Q: The target is beta-microseminoprotein, with this sequence: MKTLLGSLLVLATFMSSCSAHCYLMPTESSESYPPVCKDVDGTIYPVNSTWKTQYCEDCSCSDSGIECCNIASVPIDYDEKKCHAIFHPENCTYHVVDRKDPGKACAVTTWML

The starting binder is a nanobody, numbered sequentially along its chain: QVQLQESGGGLVQAGGSLRLSCTTSGFTLSIRSMSWFRQAPGEEREFVGAINTIGGTTDYADSVKGRFTISRDNAKNTFYLQMNSLKTEDTAVYYCAKNPLNILGRRASLYHYWGQGTQVTVSS

Backbone model:
Amino acid sequence: MKTLLGSLLVLATFMSSCSAHCYLMPTESSESYPPVCKDVDGTIYPVNSTWKTQYCEDCSCSDSGIECCNIASVPIDYDEKKCHAIFHPENCTYHVVDRKDPGKACAVTTWML
Amino acid sequence: QVQLQESGGGLVQAGGSLRLSCTTSGFTLSIRSMSWFRQAPGEEREFVGAINTIGGTTDYADSVKGRFTISRDNAKNTFYLQMNSLKTEDTAVYYCAKNPLNILGRRASLYHYWGQGTQVTVSS
């Protein structure tokens, strides 16, 4: 759970110095007790639960709904002619490597989280 | 076993319309975002548009804005590209593509999963 004092900073995370890309899916008023969150696919989560998605997101359920934040850094500045990005879903990381020699890492100037 | 399959391509006269479909399989969770690219012979893949169904966000290349619309059938794992007012310059193989994340991006290098493509030919 992030602090409420940091919520405006999360909304401004499009700058390279910001920590995470997050979104909130507000929940409808719940008639159930105890309250729950419903994901768009119908999955039900108890309030205060947390989980990870196959899209490398950390998600949590609160009275405000489901909040998910991306946990994978995305390489956005590197030599795209000589290098390409390979995504490793098992640990939610990108490796930027030489197109002709995948064992050789490439420099990445800027990452977006 | 993630797979994307485009369909709906074909021959159409300029000014006409065509709807492409992208059917997905092998994902364990609902797919919430998808992008469309196209490639004319001898050119690199060009961004066409993208949708993220969380928040209803869409993005379109300037060359297609106002003419092309991306949508999703929530009951099916299918995304659509509605192409109206087609021009001969729209002739290309069209691909749907999914990045491994739920983000929008115009760079083809951000996309891990690609379909085999469907040919769209716009005659004068």
């Amino acid at each position: 759970m992030k602090t409420l004092l940091g919520s405006l900073l999360v909304l401004a995370t499009f700058m390279s110095s910001c920590s995470a890309h997050c979104y909130l899916m507000p929940t409808e008023s719940s008639e159930s007790y105890p309250p729950v969150c419903k994901d768009v696919d119908g999955t039900i989560y108890p309030v205060n639960s947390t989980w990870k998605t196959q899209y490398c997101e950390d998600c949590s359920c609160s009275d405000s709904g489901i909040e998910c934040c991306n946990i994978a850094s995305v390489p956005i500045d590197y030599d795209e002619k000589k290098c390409h990005a390979i995504f490793h879903p098992e640990n939610c990381t990108y490796h930027v490597v030489d197109r002709k020699d995948p064992g050789k890492a490439c420099a990445v100037t800027t990452w977006m989280l | 076993q993630v797979q994307l399959q485009e369909s709906g391509g074909g021959l159409v006269q300029a000014g006409g319309s065509l709807r492409l479909s992208c059917t997905t399989s092998g994902f364990t969770l609902s797919i919430r975002s998808m992008s469309w690219f196209r490639q004319a012979p001898g050119e690199e893949r060009e961004f066409v548009g993208a949708i993220n169904t969380i928040g209803g966000t869409t993005d379109y290349a300037d060359s297609v804005k106002g003419r092309f619309t991306i949508s999703r059938d929530n009951a099916k794992n299918t995304f659509y590209l509605q192409m109206n007012s087609l021009k001969t310059e729209d002739t290309a193989v069209y691909y749907c593509a999914k990045n491994p994340l739920n983000i929008l991006g115009r760079r083809a290098s951000l996309y891990h999963y690609w379909g085999q493509g469907t040919q769209v030919t716009v005659s004068s």

A: All structures and binding outcomes here are computed predictions, with no affinity measurements behind them.

Q: What does S109D do in the binder's CDR3?

A: S109 only grazes target Y78 and E80. The substitution is predicted to be helpful, and this becomes the working design. D109 hydrogen-bonds to target Y78, rests against H84 and forms a salt bridge with R99. The carboxylate probably helps by reaching a positive partner that the short, neutral serine cannot. Nearby, binder R107 gains contacts with target P75 and Y78 but loses its salt bridge to D77.

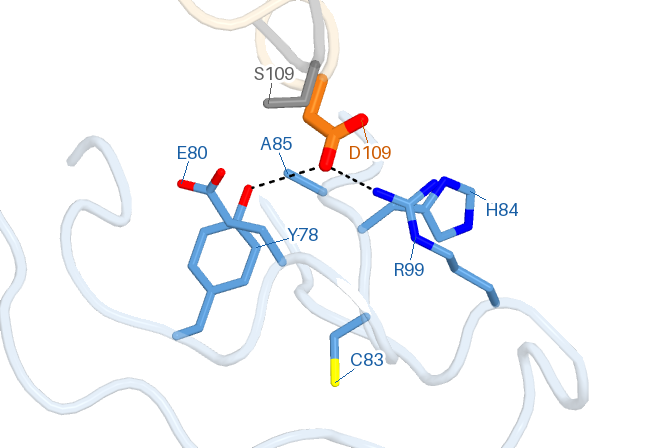
S109D beside target Y78, H84 and R99, with the old side chain gray, the new one orange and target residues blue. The close-ups each come from a single predicted structure, whose polar contacts are dashed; the text counts only contacts that most of the models share.

Q: What about G26T in CDR1 together with P100I in CDR3?

A: G26 brushes target Q54, while P100 lies against the rings of target F87 and Y94. Computed binding goes down sharply, and no reliable bound arrangement emerges. Glycine permits unusual backbone angles and proline restricts them, so either replacement could distort a loop, but their effects cannot be separated.

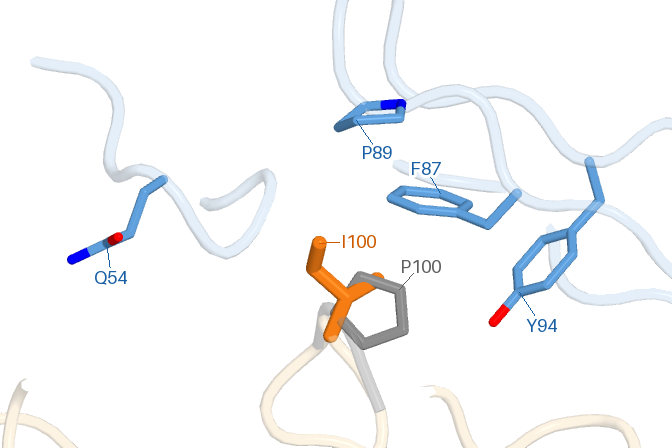
P100I with target Q54, F87, P89 and Y94.

Q: How does L110V in CDR3 fare?

A: L110 nestles against target V74, P75 and Y94 and has a backbone hydrogen bond to Y94. Shortening it is predicted to be harmless, though the working design keeps leucine. Valine retains the bond and the packing with target Y94, which suggests that these matter more than reaching V74 and P75.

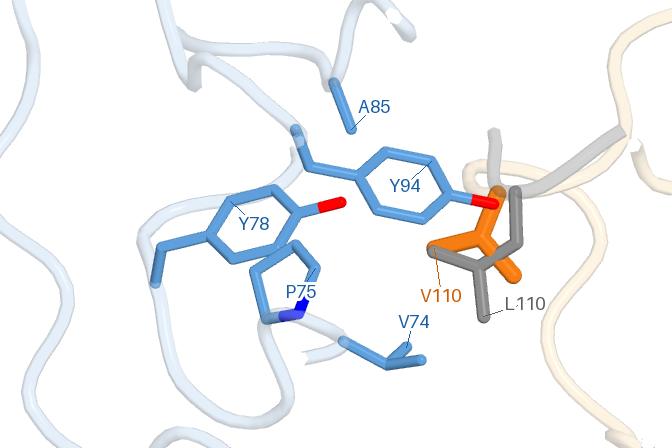
L110V near target V74, P75 and Y94.

Q: And K98M, at the start of CDR3?

A: K98 leans on target Y55. With methionine, computed binding goes down. M98 hardly reaches that tyrosine, and the binder shifts. Some contacts appear elsewhere, but binder P100 loses target F87 and binder L101 loses target C56. Lysine may help seat the loop on this hydrophobic patch, and it stays.

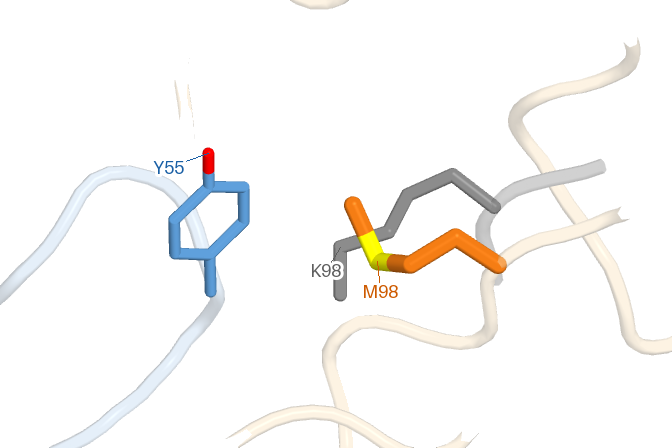
K98M next to target Y55.

Q: What happens with L110E?

A: This replaces the leucine lying against target V74, P75 and Y94. The substitution is predicted to be harmful, and the binder cannot be placed with confidence. Since valine is tolerated, the likely problem is a negative charge on a largely nonpolar surface.

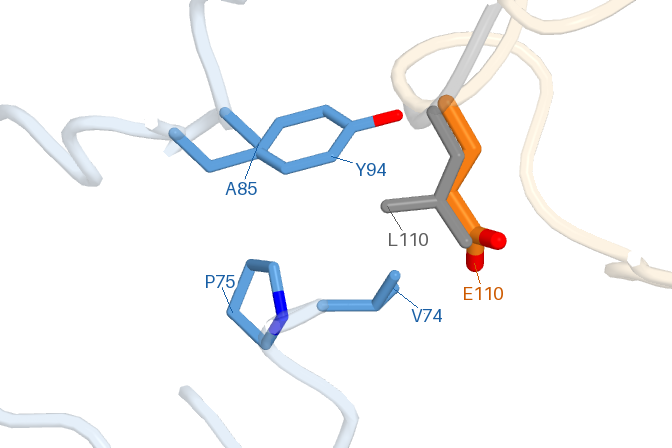
L110E with target V74, P75, A85 and Y94.

Q: Suppose R32S in CDR1 is combined with L101F in CDR3?

A: R32 hydrogen-bonds to target Y23, contacts M25 and forms a salt bridge with D39. L101 sits among target C56, A72 and F87. Computed binding goes far down, leaving no trustworthy model of the complex. Serine cannot supply the salt bridge, and phenylalanine may be too bulky for the leucine's site; either or both could be responsible.

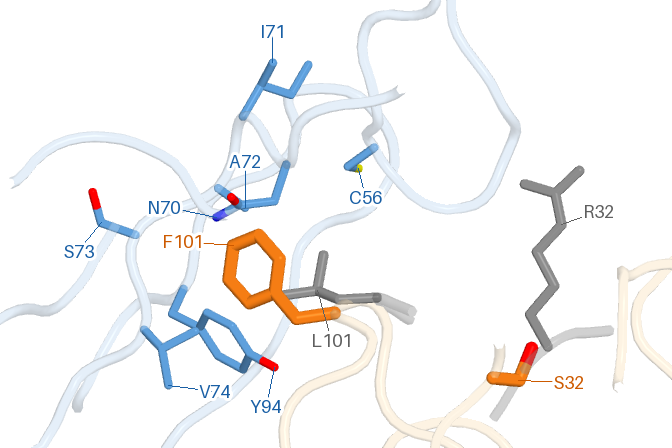
The L101F and R32S design, with target C56, N70, A72 and Y94.

Q: What does I54V do in CDR2?

A: I54 touches target Y23 and M25. Computed binding is essentially unchanged, and the substitution is not carried forward. Valine reaches both residues, so isoleucine's extra carbon seems to add little.

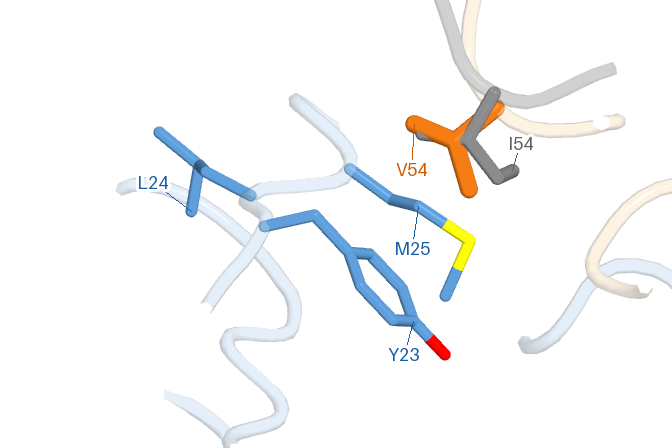
I54V beside target Y23, L24 and M25.

Q: How about S30E in CDR1?

A: S30 has only glancing contact with target V40 and Y55. Glutamate is predicted to be harmless, but the working design stays as it is. E30 just skims target V40, and binder I54 loses target M25. The new charge finds no partner, which may be why it brings no gain.

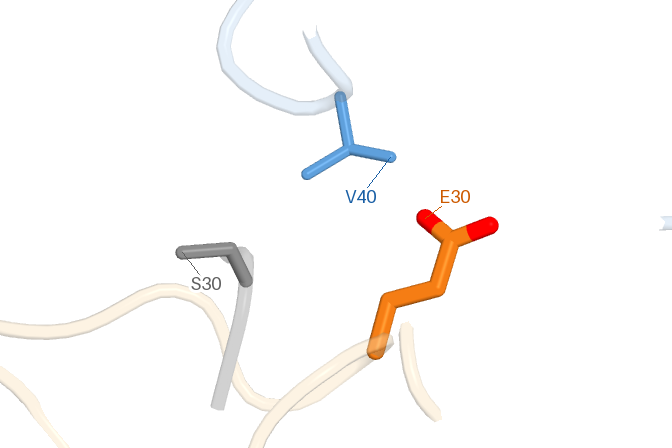
S30E near target V40, with the old binder laid onto the new pose.

Q: What comes of G26L with R32E, both in CDR1?

A: G26 scarcely meets target Q54, whereas R32 engages target Y23, M25 and D39. The pair is predicted to be very harmful, and no dependable pose results. Reversing the charge could repel target D39, although losing the glycine may also contribute.

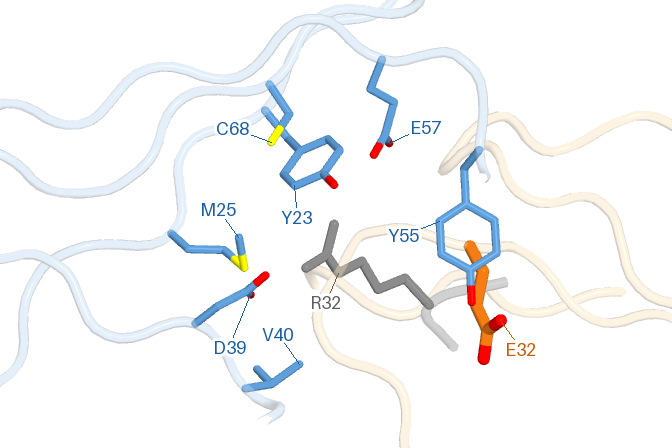
R32E laid onto the earlier design's pose, with target Y23, M25, D39 and E57.

Q: And K98W with I103M, both in CDR3?

A: K98 rests on target Y55, and I103 on target H21. Computed binding goes down steeply, with the binder's placement left uncertain. Tryptophan may crowd the base of the loop, and methionine there is already unfavorable, but I103M could share the blame.

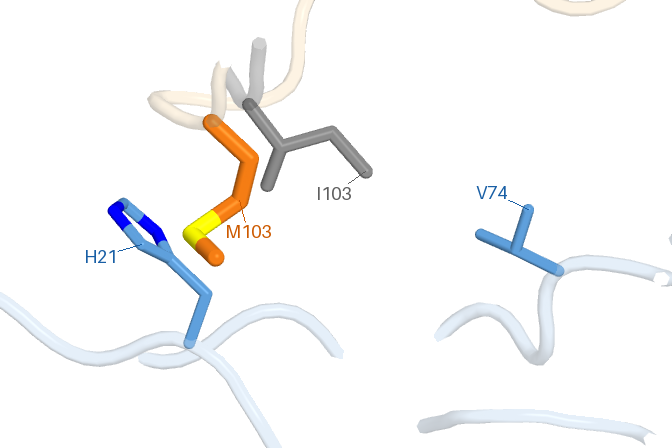
I103M laid onto the earlier design's pose, with target H21 and V74.

Q: What does R32Q do by itself?

A: The arginine spans target Y23 and M25 and pairs with D39. Replacing it is predicted to be harmful. Glutamine gives up those contacts and settles against target Y55 instead. This single substitution suggests that arginine's reach and positive charge matter, and that being polar is not enough.

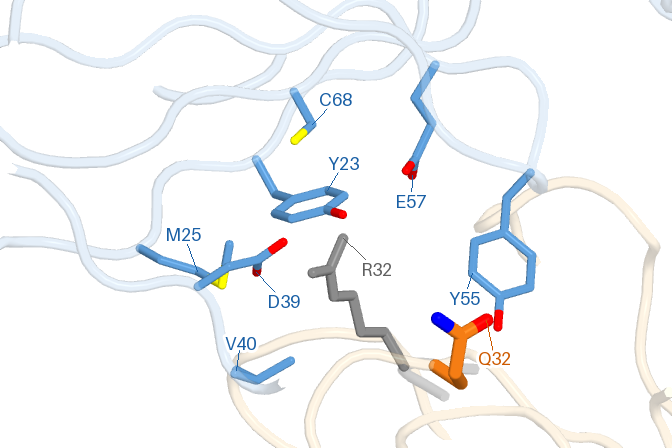
R32Q among target Y23, M25, D39 and Y55.

Q: What about L101D alone?

A: L101 fits against target C56, A72 and F87. Aspartate is predicted to be strongly harmful, and the complex has no convincing pose. Burying a carboxylate among nonpolar groups would strip away its water with little compensation, which probably explains the loss.

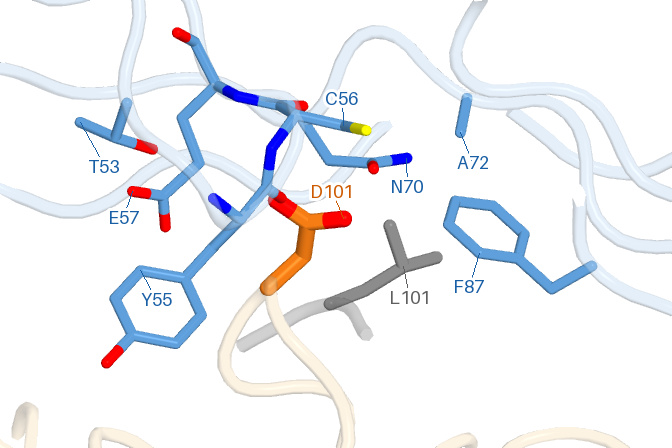
L101D laid onto the earlier design's pose, with target C56, A72 and F87.

Q: How does H112D, late in CDR3, turn out?

A: H112 makes only faint contact with target F87. Computed binding goes up, and H112D joins S109D in the working design. D112 itself has no lasting target contact, but binder L29 regains target Q54, and binder S30 regains a backbone hydrogen bond to target Y55. The benefit may be indirect; the local contacts do not explain it.

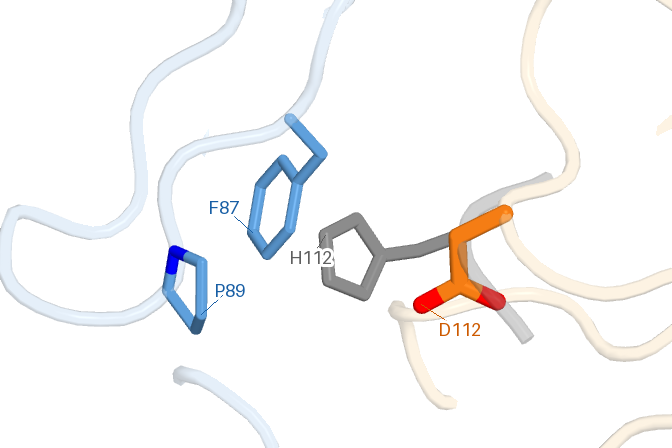
H112D near target F87 and P89.

Q: What does I54V do on this working design?

A: Here I54 contacts target V40 as well as Y23 and M25. Again the substitution is predicted to be harmless, and again it is left out. Valine holds target Y23 and M25 while losing V40, so that extra contact appears dispensable.

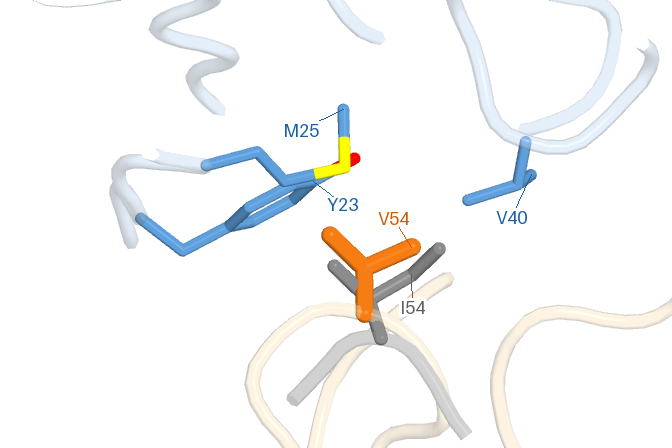
I54V with target Y23, M25 and V40.

Q: And if I54V comes with L101P?

A: I54 starts on target Y23, M25 and V40, and L101 on target C56, A72 and F87. Computed binding goes down a long way. The binder shifts, V54 loses steady contact, and P101 keeps target A72 and F87 but not C56. Binder I103 also moves from target H21 to V74. Because I54V alone is tolerated, proline is the likely cause, perhaps through its shorter reach and constrained backbone.

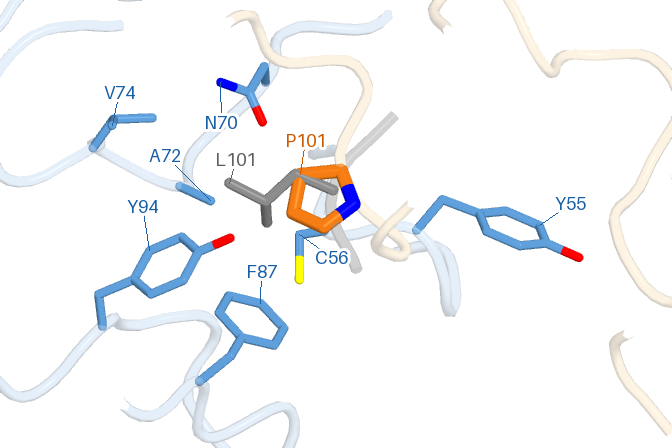
L101P with target C56, A72, V74 and F87.

Q: What about pairing L101V with L110Y?

A: L101 contacts target C56, A72 and F87, while L110 covers target V74, P75 and Y94. The combination is predicted to be harmful. Y110 keeps the leucine's contacts and adds a hydrogen bond to the backbone of target P75, but V101 loses target A72. The pose shifts, and CDR1 contacts with target Q54 and Y55 disappear as others form. A poorer overall fit may outweigh the added bond, though neither substitution is isolated.

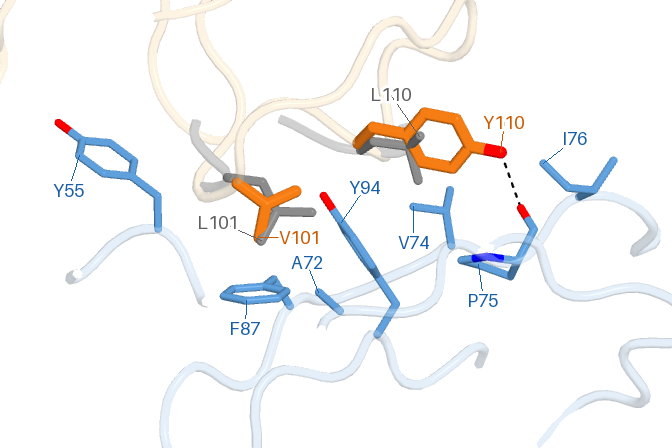
L101V and L110Y with target A72, V74, P75, F87 and Y94.

Q: How does R107Y in CDR3 compare?

A: R107 hydrogen-bonds to the backbone of target P75 and I76, lies along I76 and Y78, and forms a salt bridge with E80. With tyrosine, computed binding goes down. The ring still packs here and the bond to target I76 survives, but the P75 bond and the salt bridge go, as do CDR1 contacts with target Q54, Y55 and E57. This acidic stretch seems to prefer a positive hydrogen-bond donor.

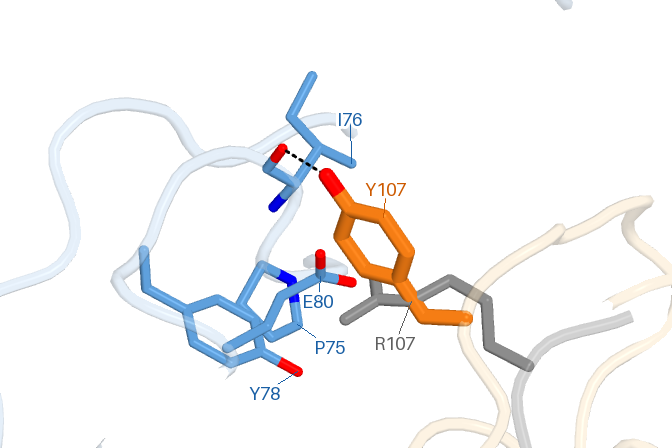
R107Y beside target P75, I76, Y78 and E80.

Q: What happens with G105L in CDR3?

A: G105 has no persistent contact with the target. Leucine is predicted to be helpful and enters the working design. It lightly touches target V74 and Y94, so it may cover the edge of that hydrophobic surface, though such faint contacts are only a tentative explanation.

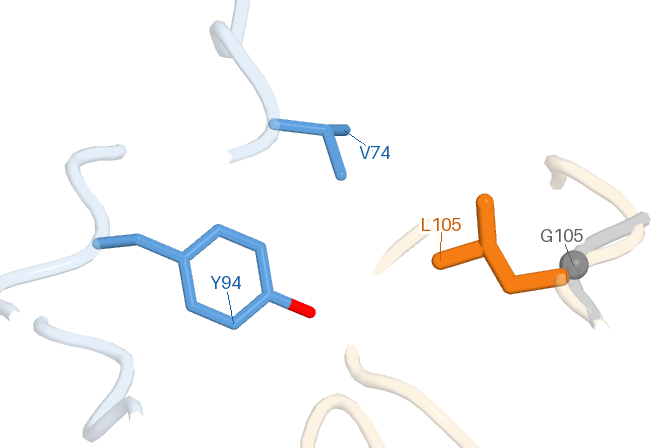
G105L near target V74 and Y94.

Q: And N52R together with I54V in CDR2?

A: N52 makes no stable target contact, while I54 meets target Y23, M25 and V40. Computed binding goes up, and both substitutions are kept. R52 lies against target Y23, V54 holds target Y23 and M25, and binder R32 picks up target V40. Since I54V alone is neutral in earlier designs, arginine's reach to the tyrosine is the likelier source, but N52R is not tested separately.

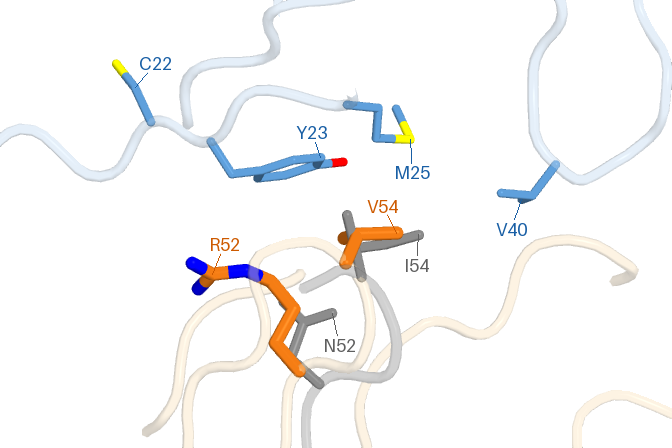
N52R and I54V with target Y23, M25 and V40.

Q: Which design comes out best overall?

A: The one carrying N52R, I54V, G105L, S109D and H112D. Its predicted binding is far better than the starting design's, and its interface is modelled with confidence. Its sequence is: QVQLQESGGGLVQAGGSLRLSCTTSGFTLSIRSMSWFRQAPGEEREFVGAIRTVGGTTDYADSVKGRFTISRDNAKNTFYLQMNSLKTEDTAVYYCAKNPLNILLRRADLYDYWGQGTQVTVSS

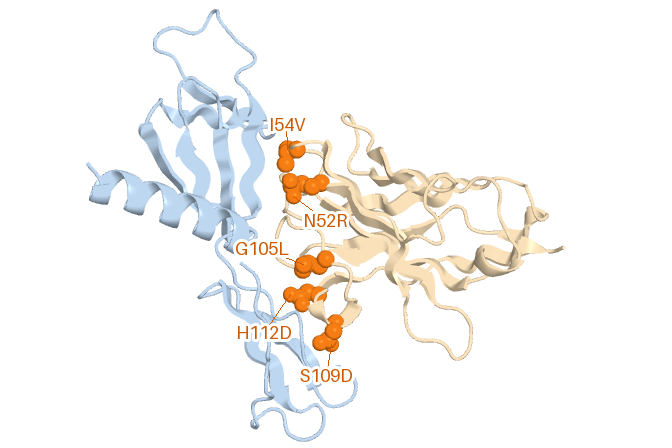
The whole final complex, with the target pale blue, the binder pale orange and side chains that differ from the start as orange spheres.

Q: What does this target want from a binder?

A: The predictions favor a hydrophobic CDR3 surface with well-placed charges around it. Binder L101 fits target C56, A72 and F87, and every design replacing it fares worse, although only aspartate is tested alone. Binder P100 covers target F87 and Y94, binder I103 meets target H21 and N70, and binder N102 hydrogen-bonds to target E57. Near target V74 and Y94, leucine suits binder position 105, and leucine or valine suits 110.

The favored charges have specific partners: binder R32 with target D39, binder R107 with target E80, and binder D109 with target R99. In CDR2, arginine at 52 and a branched nonpolar residue at 54 suit the surface around target Y23. Aspartate at binder position 112 is also favored, without a direct partner.

On the binder, the predictions argue against acidic side chains at 101 or 110, against giving up the arginines at 32 and 107, and against replacing K98. They also suggest caution with proline at 101 and with changes to G26 or P100, though that evidence comes only from paired substitutions.